Interviewer: The target is a DUF4274 domain-containing protein from Luteibacter, and the stretch shown may be one domain of it. Target sequence: MHPDLTPDMPRSELHERLHDHNWDDGVALPQAVLDHANCDLPLALDAFWLADAYEALLGGIETTPFNAERLAFGRELAQRILAGHYPRTMTGFHPPLSRVQRYTFAKLGLPSIFLDDIPRAE
The starting binder is an antibody Fv, the paired variable domains of a heavy and a light chain. Starting sequences: VH: QVHLEESGGGLVKPGGSLRLSCVASGFTFSDHYMSWIRQAPGKGLEWLSYISRSSSSSSNADSMKGRFTISRDNARSSLYLQVHSLRVEDTAVYYCARGSPLGILHLGRLAHWGQGTLVTVSS VL: QSALTQPPSASGTPGQRVTISCSGSSSNIRHFQVHWYQQLPGTAPKLLIYSNDDRPSGVPDRFSGSRSGTSASLAISGLRSEDEADYYCAAYDFLAFITVFGTGTKVTVL

Backbone model:
Amino acid sequence: MHPDLTPDMPRSELHERLHDHNWDDGVALPQAVLDHANCDLPLALDAFWLADAYEALLGGIETTPFNAERLAFGRELAQRILAGHYPRTMTGFHPPLSRVQRYTFAKLGLPSIFLDDIPRAE
Amino acid sequence: QVHLEESGGGLVKPGGSLRLSCVASGFTFSDHYMSWIRQAPGKGLEWLSYISRSSSSSSNADSMKGRFTISRDNARSSLYLQVHSLRVEDTAVYYCARGSPLGILHLGRLAHWGQGTLVTVSS
Amino acid sequence: QSALTQPPSASGTPGQRVTISCSGSSSNIRHFQVHWYQQLPGTAPKLLIYSNDDRPSGVPDRFSGSRSGTSASLAISGLRSEDEADYYCAAYDFLAFITVFGTGTKVTVL
């Protein structure tokens, strides 16, 4: 377990840690969030967009020593999401995309699971 | 009229090499991803390789890595497959196919195919 | 890396409906578009259905496709003797970064 996380940490705190994370520090904390028992599909999708993980799916970006760890993280995260690893919960998710960006990603073939809203329960 | 014509097949001994060519006409060749597919006698289709419009990216099936190299010459409207270290199992008809302009996630949409060139690997 | 699985054969009499299944996985059919190819004996494959259910110009509407879950299906209604051919599904596989073809189905018209 990453030293900043506890086994019973609630999803809301995992979310805060993920959004406060400086990605220049690497992927260890984000990976621990995604491995945590309380991580759900909305949080995994949140990490997907924070990490620009679409780059690992679409290609066209050259792997360098500076981006290799993040690209590998993004590829594994995409694989987990597409495989149905994370439970779909009531917490909701709205991808951080404009209508034009969403349309463009859809035209490029990005799967709809990354593009669609997940409804939130009150 | 879209036309794709493969050439460069023939009889070759195991361990040999061939360079397959595909000449395109009737469309703007440089606007399209291009692919090579093969079919062994009596067997199914096997996707081998693709190349992007500007050759900036390409990929091969895992079984072909290190032995097959895809390339293109947009000025000559031509696609190539260099095949090395040929084995009897590489005996097949080799097809070139025009892919989608929309990118890698659309690779399986192959709207136009050539008639193929036969490669026979036999001692 | 896995091929998409199809039954090796299917048959029907003229006028009947034949369906061909194509089984994949979460790395391909679950999330990516499925295309279908018809290969008449001695000829190159021809694109028959693209993007799950769209027909290219010149393909009659008795050919239809669908996708559900990790599987896809091609249906041939009003079966005719000229439909006797091999049929292949295809989809992009994000784990392999390539297109994978199905194992192929020979359709026989009885």
């Amino acid at each position: 377990m990453h030293p900043d996380l506890t086994p019973d940490m609630p999803r809301s705190e995992l979310h805060e840690r993920l959004h406060d994370h400086n990605w220049d520090d690497g992927v260890a904390l984000p990976q621990a969030v995604l491995d945590h028992a309380n991580c759900d599909l909305p949080l995994a999708l949140d990490a997907f967009w924070l990490a620009d993980a679409y780059e690992a799916l679409l290609g066209g970006i050259e792997t360098t020593p500076f981006n290799a760890e993040r690209l590998a993280f993004g590829r594994e995260l995409a694989q987990r999401i597409l495989a149905g690893h994370y439970p779909r919960t009531m917490t909701g998710f709205h991808p951080p995309l404009s209508r034009v960006q969403r349309y463009t990603f859809a035209k490029l073939g990005l799967p709809s699971i990354f593009l669609d809203d997940i409804p939130r329960a009150e | 009229q879209v036309h794709l014509e493969e050439s460069g097949g023939g009889l070759v001994k195991p361990g040999g090499s061939l360079r397959l060519s595909c000449v395109a006409s009737g469309f703007t060749f440089s606007d399209h991803y291009m692919s090579w597919i093969r079919q062994a006698p009596g067997k199914g289709l096997e996707w081998l390789s693709y190349i992007s419009r500007s050759s900036s990216s390409s990929s091969n099936a895992d079984s072909m890595k290190g032995r097959f190299t895809i390339s293109r010459d947009n000025a000559r409207s031509s696609l190539y497959l260099q095949v090395h270290s040929l084995r009897v199992e590489d005996t097949a008809v080799y097809y070139c196919a025009r892919g989608s302009p929309l990118g890698i996630l659309h690779l399986g949409r192959l709207a136009h195919w050539g008639q193929g060139t036969l490669v026979t690997v036999s001692s | 890396q896995s091929a998409l699985t199809q039954p090796p054969s299917a048959s029907g009499t003229p006028g009947q409906r034949v369906t061909i299944s194509c089984s994949g996985s979460s790395s391909n059919i679950r999330h990516f578009q499925v295309h279908w190819y018809q290969q008449l004996p001695g000829t190159a494959p021809k694109l028959l259905i693209y993007s799950n259910d769209d027909r290219p110009s010149g393909v009659p509407d008795r050919f239809s496709g669908s996708r559900s879950g990790t599987s896809a299906s091609l249906a041939i209604s009003g079966l005719r003797s000229e439909d006797e051919a091999d049929y292949y599904c295809a989809a992009y596989d994000f784990l392999a970064f390539i297109t994978v073809f199905g194992t192929g189905t020979k359709v026989t018209v009885l």
Where on the target does it sit, and how are changes judged?

Designer: It sits on a mostly greasy patch built from helices and the loops beside them. In the starting model, heavy I104 and L105 lie against target L58, and L105 also meets G109. Heavy H106 reaches K107 and L108. Light H31 and F32 cover P111, with H31 also at L82, while light F94, L95 and F97 lie along a helix carrying R75, Q79 and L82. Residues are numbered straight along each chain, not by an antibody scheme. Structures and binding changes alike come from a structure prediction model, not from the lab. Each mutant is compared with the best design so far, which I call the reference.

Interviewer: The first edit is heavy L105Q, in the third heavy loop, CDR-H3. L105 packs against target L58 and G109. Does the binder become less sticky?

Designer: Yes, much less sticky, by prediction, so the reference stays. The model settles on no reliable placement for Q105, so its contacts can't be read. A likely reason is that glutamine puts a polar group where leucine was filling a greasy spot.

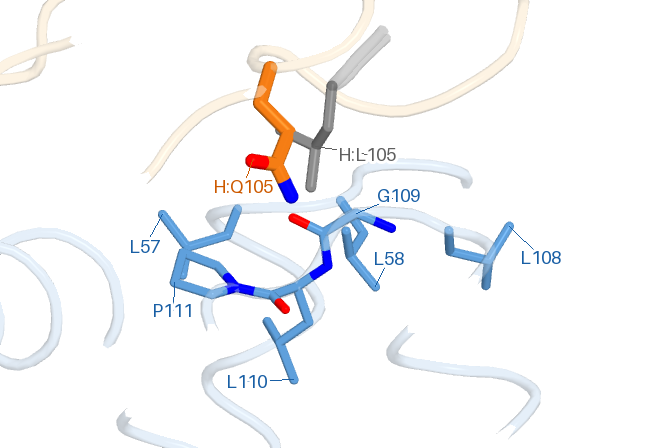
Heavy L105Q, old side chain gray and new one orange, near target residues L57, L58, L108, G109, L110 and P111 in blue. These views use one predicted model apiece and draw its polar contacts as dashes; a bond that most other predictions lack is treated as absent in the text.

Interviewer: Next is a double mutant in the same loop, heavy L107A with heavy A111G. Neither old residue holds a steady contact with the target. Does it gain or lose affinity?

Designer: Neither; predicted affinity is about the same, and the edits are not carried forward. A107 and G111 also make no steady contact, which probably explains why so little changes.

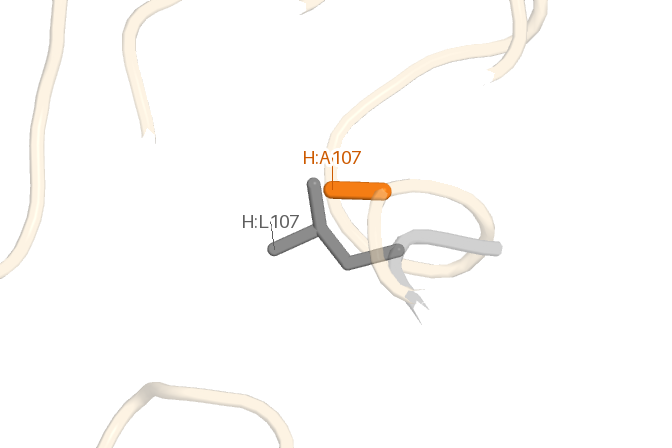
Heavy L107A, with no target residue close enough to be drawn.

Interviewer: Now heavy L102E. L102 only grazes target K107 and L108. What does the edit do to binding?

Designer: It leaves predicted binding about unchanged, and the reference stands. E102 grazes the same two residues. The contact is probably too light for the swap from greasy to charged to matter much.

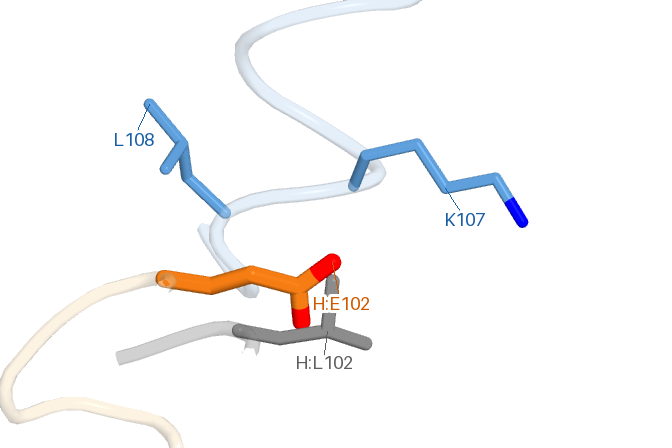
Heavy L102E beside target residues K107 and L108.

Interviewer: Two light-chain edits come together next: F32N in CDR-L1 and F94L in CDR-L3. F32 packs on target P111, and F94 on Q79 and L82. Gain, loss or neutral?

Designer: Loss, and a large one in the prediction; neither edit is kept. The modelled pose is too uncertain to show new contacts. Both edits remove an aromatic ring from a greasy surface, which may be the cause, but the pair can't say which one matters more.

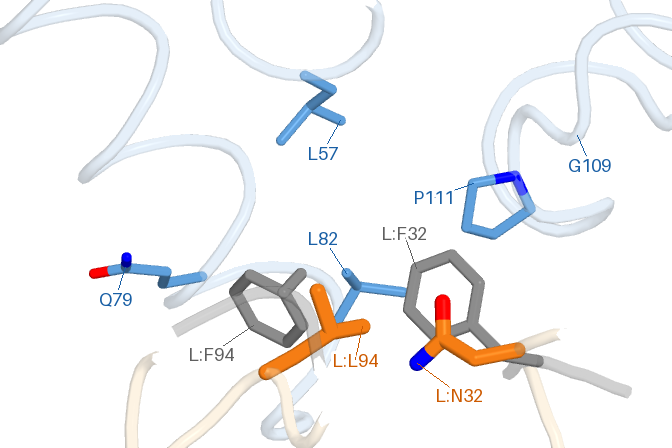
Light F32N and F94L near target residues L57, Q79, L82, G109 and P111.

Interviewer: Light H31V, also in CDR-L1. The H31 side chain hydrogen-bonds to the backbone of target L82 and packs on L82 and P111. Is the mutant stickier or less sticky?

Designer: Far less sticky, the model predicts, so H31 stays. V31 has no trustworthy placement. Valine's side chain can't hydrogen-bond, so losing that link to L82 is a plausible reason.

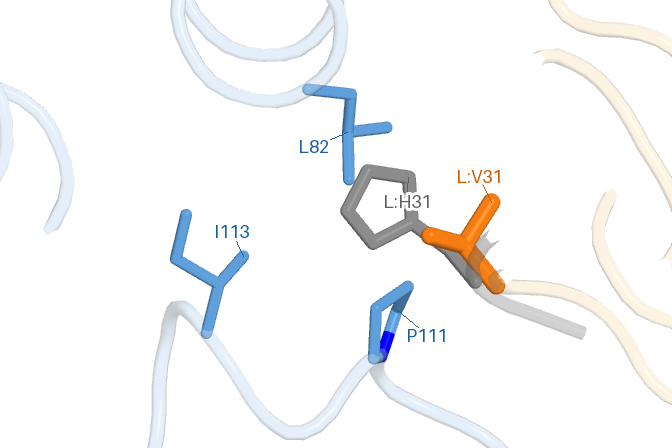
Light H31V near target residues L82, P111 and I113.

Interviewer: Back to the heavy chain with I104T. I104 packs on target L58. Does the mutant gain or lose affinity?

Designer: Neither, as far as the prediction shows; it comes out about level, and I104 remains in the reference. T104 still packs on L58, and its side chain now hydrogen-bonds to the backbone of L57 and L58. Perhaps the new polar contacts make up for the greasy surface given away.

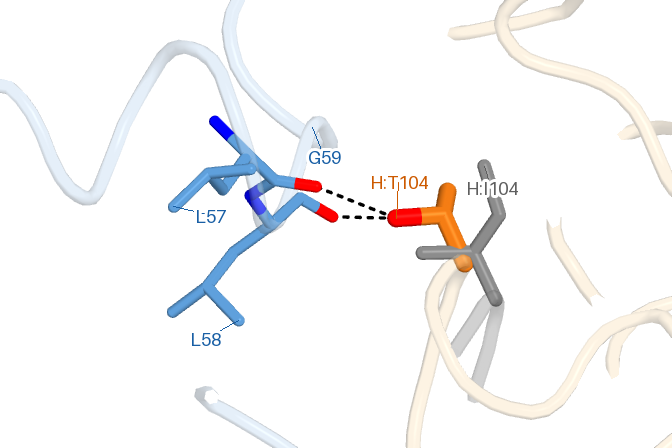
Heavy I104T near target residues L57, L58 and G59.

Interviewer: Heavy L105F returns to the residue on target L58 and G109, this time keeping it greasy but making it aromatic and larger. What does that do?

Designer: It badly impairs predicted binding, and the edit is dropped. F105 gets no dependable pose. Since phenylalanine is still greasy, its extra size is the likelier problem.

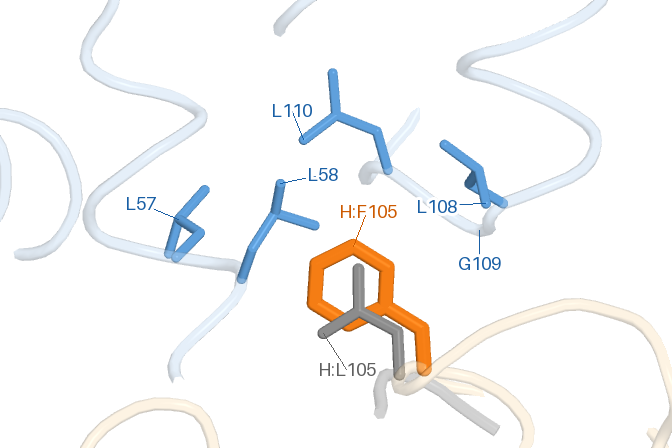
Heavy L105F near target residues L57, L58, L108, G109 and L110.

Interviewer: Next, heavy L105I together with light F94Y. L105 touches target L58 and G109; F94 touches Q79 and L82. How would you label the mutant?

Designer: A predicted loss, plain but not as severe as for L105Q or L105F. Neither edit is adopted. The model can't place the new residues with confidence. Both swaps are modest: isoleucine is a reshaped leucine, and tyrosine is phenylalanine plus a hydroxyl. Which one does the harm is open.

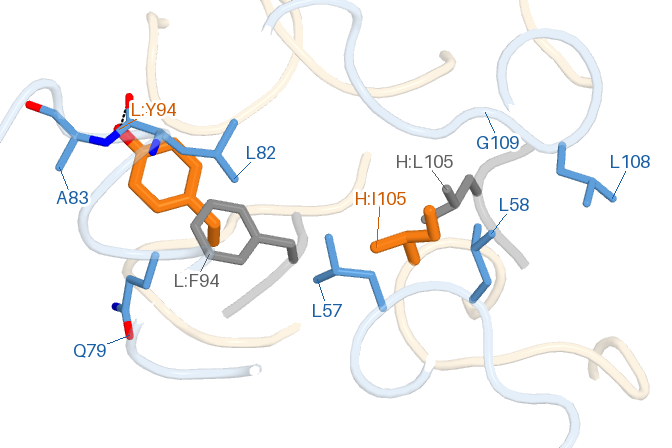
Heavy L105I and light F94Y near target residues L57, L58, Q79, L82, A83, L108 and G109.

Interviewer: Heavy L105R puts a long, positively charged side chain at that same spot by L58 and G109. Does the binder become less sticky?

Designer: Yes, by a wide margin in the prediction, and L105 stays. Again there is no pose to rely on. Arginine's charge and length both seem ill suited to a place where leucine packs.

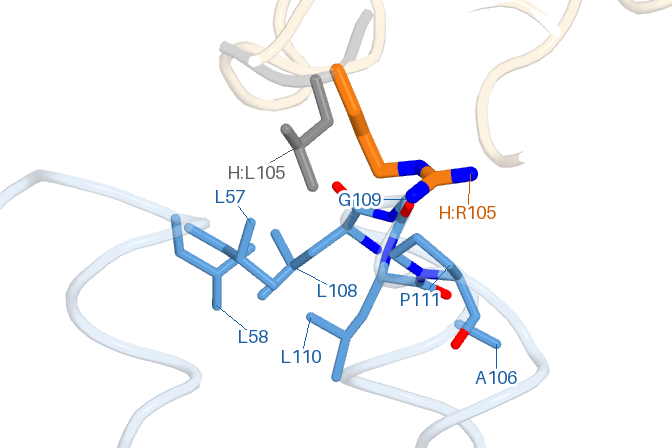
Heavy L105R, laid onto the earlier design's pose, near target residues L57, L58, A106, L108, G109, L110 and P111.

Interviewer: Heavy L102Y now, at the residue that only grazes target K107 and L108. Gain or loss of affinity?

Designer: Neither; predicted affinity is conserved, and the reference is unchanged. Y102 grazes L58 and L108. Elsewhere, heavy S56 gains a hydrogen bond to target E62, while L105 loses G109 and H106 loses its hydrogen bond to K107. Those shifts may roughly cancel.

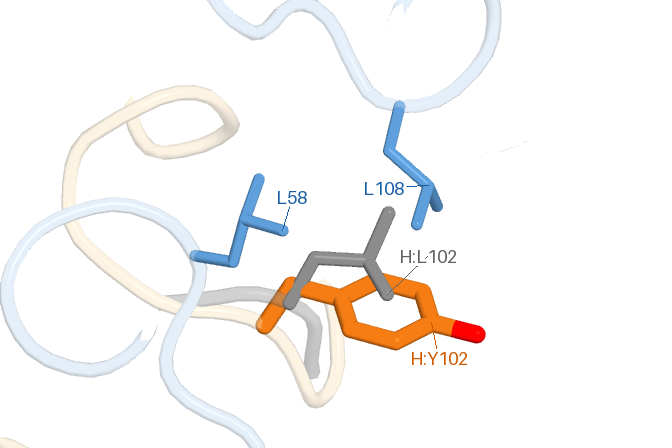
Heavy L102Y, with the old binder laid onto the new pose, near target residues L58 and L108.

Interviewer: A pair across both chains: heavy H106L and light Q33F. The H106 side chain hydrogen-bonds to the backbone of target K107 and packs on L108. Light Q33, in CDR-L1, has no steady contact. What happens to binding?

Designer: The pair enhances predicted binding, and both edits go into the reference. L106 keeps the packing on L108 but gives up the hydrogen bond, and F33 now packs on G109. Heavy Y33 and R53 also pick up hydrogen bonds to the backbone of G59 and G60, and R53 forms a salt bridge with E62, though heavy L105 loses G109. More greasy surface at the patch probably helps, but the credit can't be divided between the two edits.

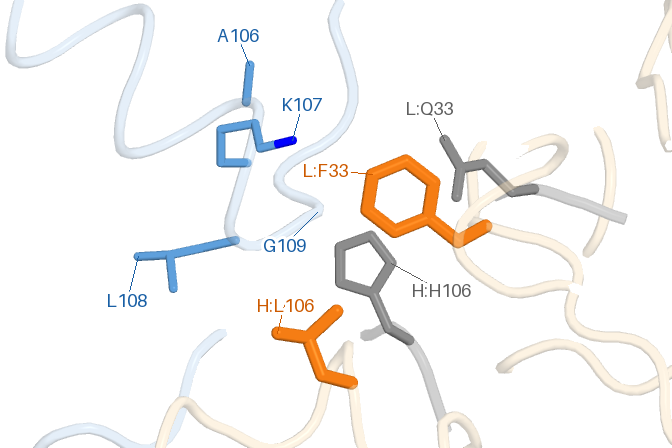
Heavy H106L and light Q33F near target residues A106, K107, L108 and G109.

Interviewer: On that new reference, light F32D comes with light D54N. F32 now packs on target L82 and P111; D54, in CDR-L2, has no steady contact. Gain, loss or neutral?

Designer: Loss, predicted to be large, so both edits are left out. The new pose is unreliable. Aspartate in place of a ring that packs on L82 and P111 is the likelier cause, given that D54 isn't touching the target, but the mutant doesn't separate the two.

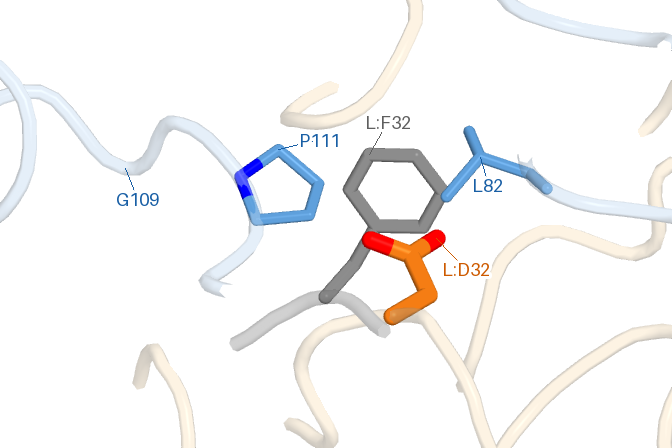
Light F32D near target residues L82, G109 and P111.

Interviewer: Light S26W, in CDR-L1. S26 is small and has no steady contact with the target. Is the binder less sticky with tryptophan there?

Designer: No, it is predicted to be far stickier, and W26 joins the reference. W26 packs on target L82 and A83. Heavy L105 regains G109 and light L95 regains Q79, while the heavy Y33 and R53 contacts with G59, G60 and E62 disappear. The likely gain is a large aromatic surface covering a greasy part of the helix that serine left bare.

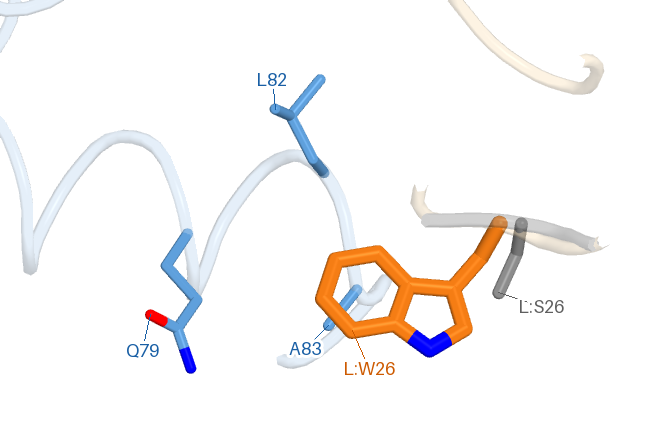
Light S26W near target residues Q79, L82 and A83.

Interviewer: Light F32W replaces one aromatic residue with a larger one. F32 packs on target L82 and P111. Does affinity rise or fall?

Designer: It falls sharply in the prediction, and F32 stays. The contacts don't explain it: W32 keeps L82 and P111 and adds L57, heavy L102 now packs on L108, and heavy I104 gains a backbone hydrogen bond with L58. Tryptophan's extra bulk may carry a cost that a contact list doesn't show.

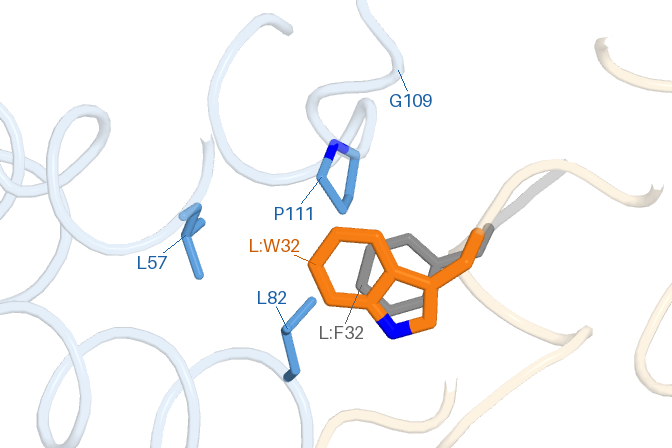
Light F32W near target residues L57, L82, G109 and P111.

Interviewer: Light F32Y together with light F33H. F32 sits on target L82 and P111, F33 on G109. What do these edits do?

Designer: They strongly impair binding, according to the model, and neither is kept. Y32 still packs on P111 but loses L82, and H33 has no steady contact. Lost greasy packing at both positions fits the result, though the share of each is unknown.

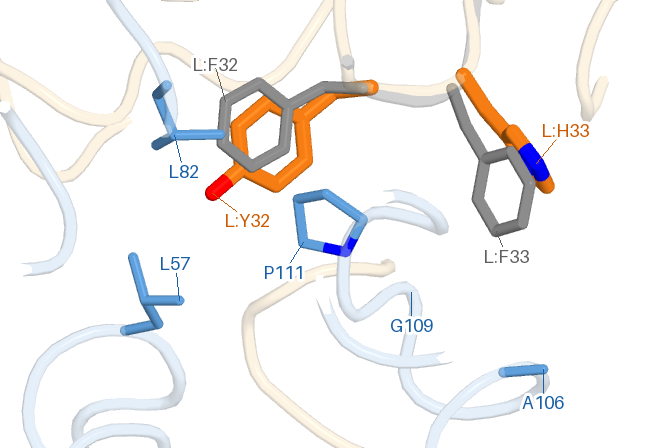
Light F32Y and F33H near target residues L57, L82, A106, G109 and P111.

Interviewer: Heavy I104L with light F32H. I104 packs on target L58, F32 on L82 and P111. Which label fits?

Designer: Loss again, and a large one by prediction; the reference holds. No new contact can be read with confidence. Histidine is more polar than phenylalanine, which may suit this greasy spot poorly, but I104L was never modelled alone, so its part is unclear.

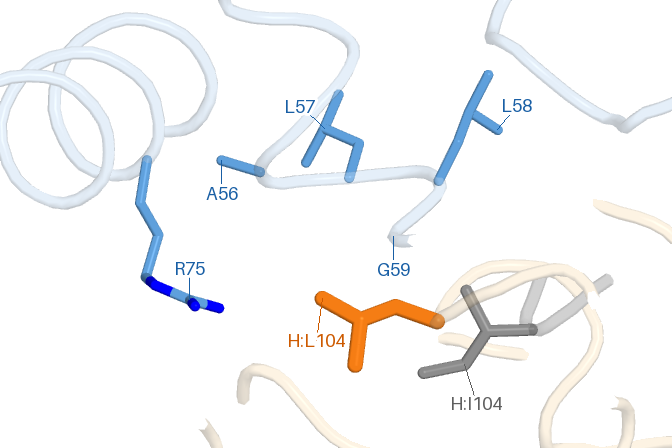
Heavy I104L near target residues A56, L57, L58, G59 and R75.

Interviewer: Light F97D, in CDR-L3. F97 packs on target R75. Does the mutant become less sticky?

Designer: No, it is predicted to be stickier, and D97 is carried forward. It forms a salt bridge with R75, light Y92 gains a hydrogen bond to R75, and heavy L105 now packs on L57 too. The likely reason is charge: a negative side chain suits a positive arginine better than a ring does.

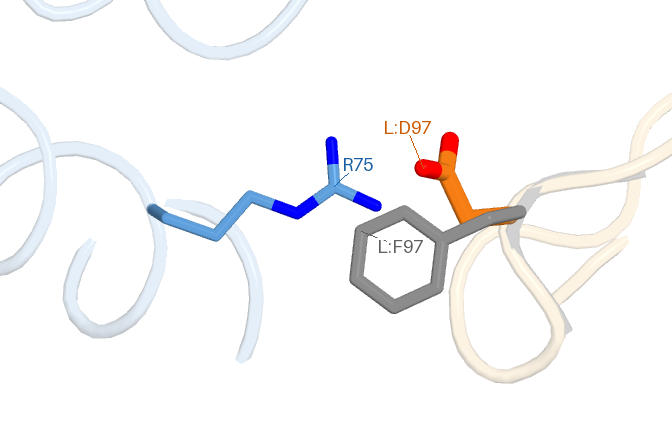
Light F97D near target residue R75.

Interviewer: So which design ends up best?

Designer: The one with heavy H106L and light Q33F, S26W and F97D, predicted to bind far better than the start. Whether it truly binds is unknown.
Final sequences: VH: QVHLEESGGGLVKPGGSLRLSCVASGFTFSDHYMSWIRQAPGKGLEWLSYISRSSSSSSNADSMKGRFTISRDNARSSLYLQVHSLRVEDTAVYYCARGSPLGILLLGRLAHWGQGTLVTVSS VL: QSALTQPPSASGTPGQRVTISCSGSWSNIRHFFVHWYQQLPGTAPKLLIYSNDDRPSGVPDRFSGSRSGTSASLAISGLRSEDEADYYCAAYDFLADITVFGTGTKVTVL

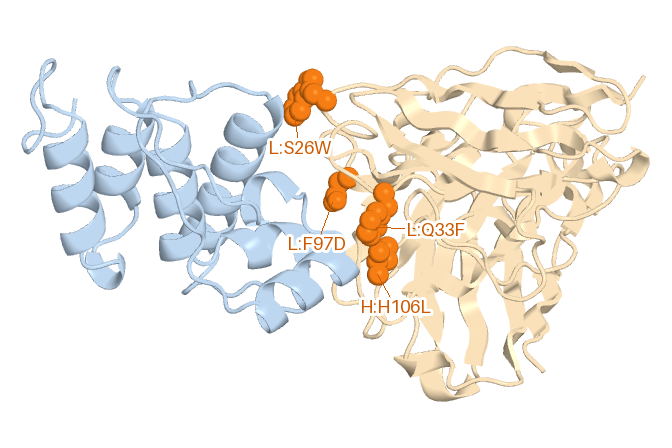
The whole final complex, target pale blue and binder pale orange, with side chains that differ from the start as orange spheres.

Interviewer: What does this target want from a binder?

Designer: The predictions favor greasy packing, with polar groups only where they have a partner. Heavy 105 carries much of the interface, against L57, L58 and G109, and wants leucine: glutamine, phenylalanine and arginine each look much worse, and isoleucine looks worse in a mutant that also changed light F94. Light 32 wants phenylalanine, on L82 and P111. Tryptophan alone costs a lot, and asparagine, aspartate, tyrosine and histidine all sit in poor mutants, though each came with another edit.

Light 31 wants histidine, which can both pack and hydrogen-bond to L82's backbone; valine does badly. Light 26 favors a broad aromatic, tryptophan, on L82 and A83. Light 97 favors a negative charge facing R75. Leucine at heavy 106 and phenylalanine at light 33 are favored as a pair, on L108 and G109. Light F94, which spans L57 to L82 along the helix in the final model, is best kept, though its edits were never modelled alone.

Heavy 102 tolerates glutamate and tyrosine, and heavy 104 accepts threonine, so those positions look more forgiving. The things to avoid are polar or oversized side chains at heavy 105, and replacing the ring at light 32. A longer contact list is no guarantee either, as light F32W shows.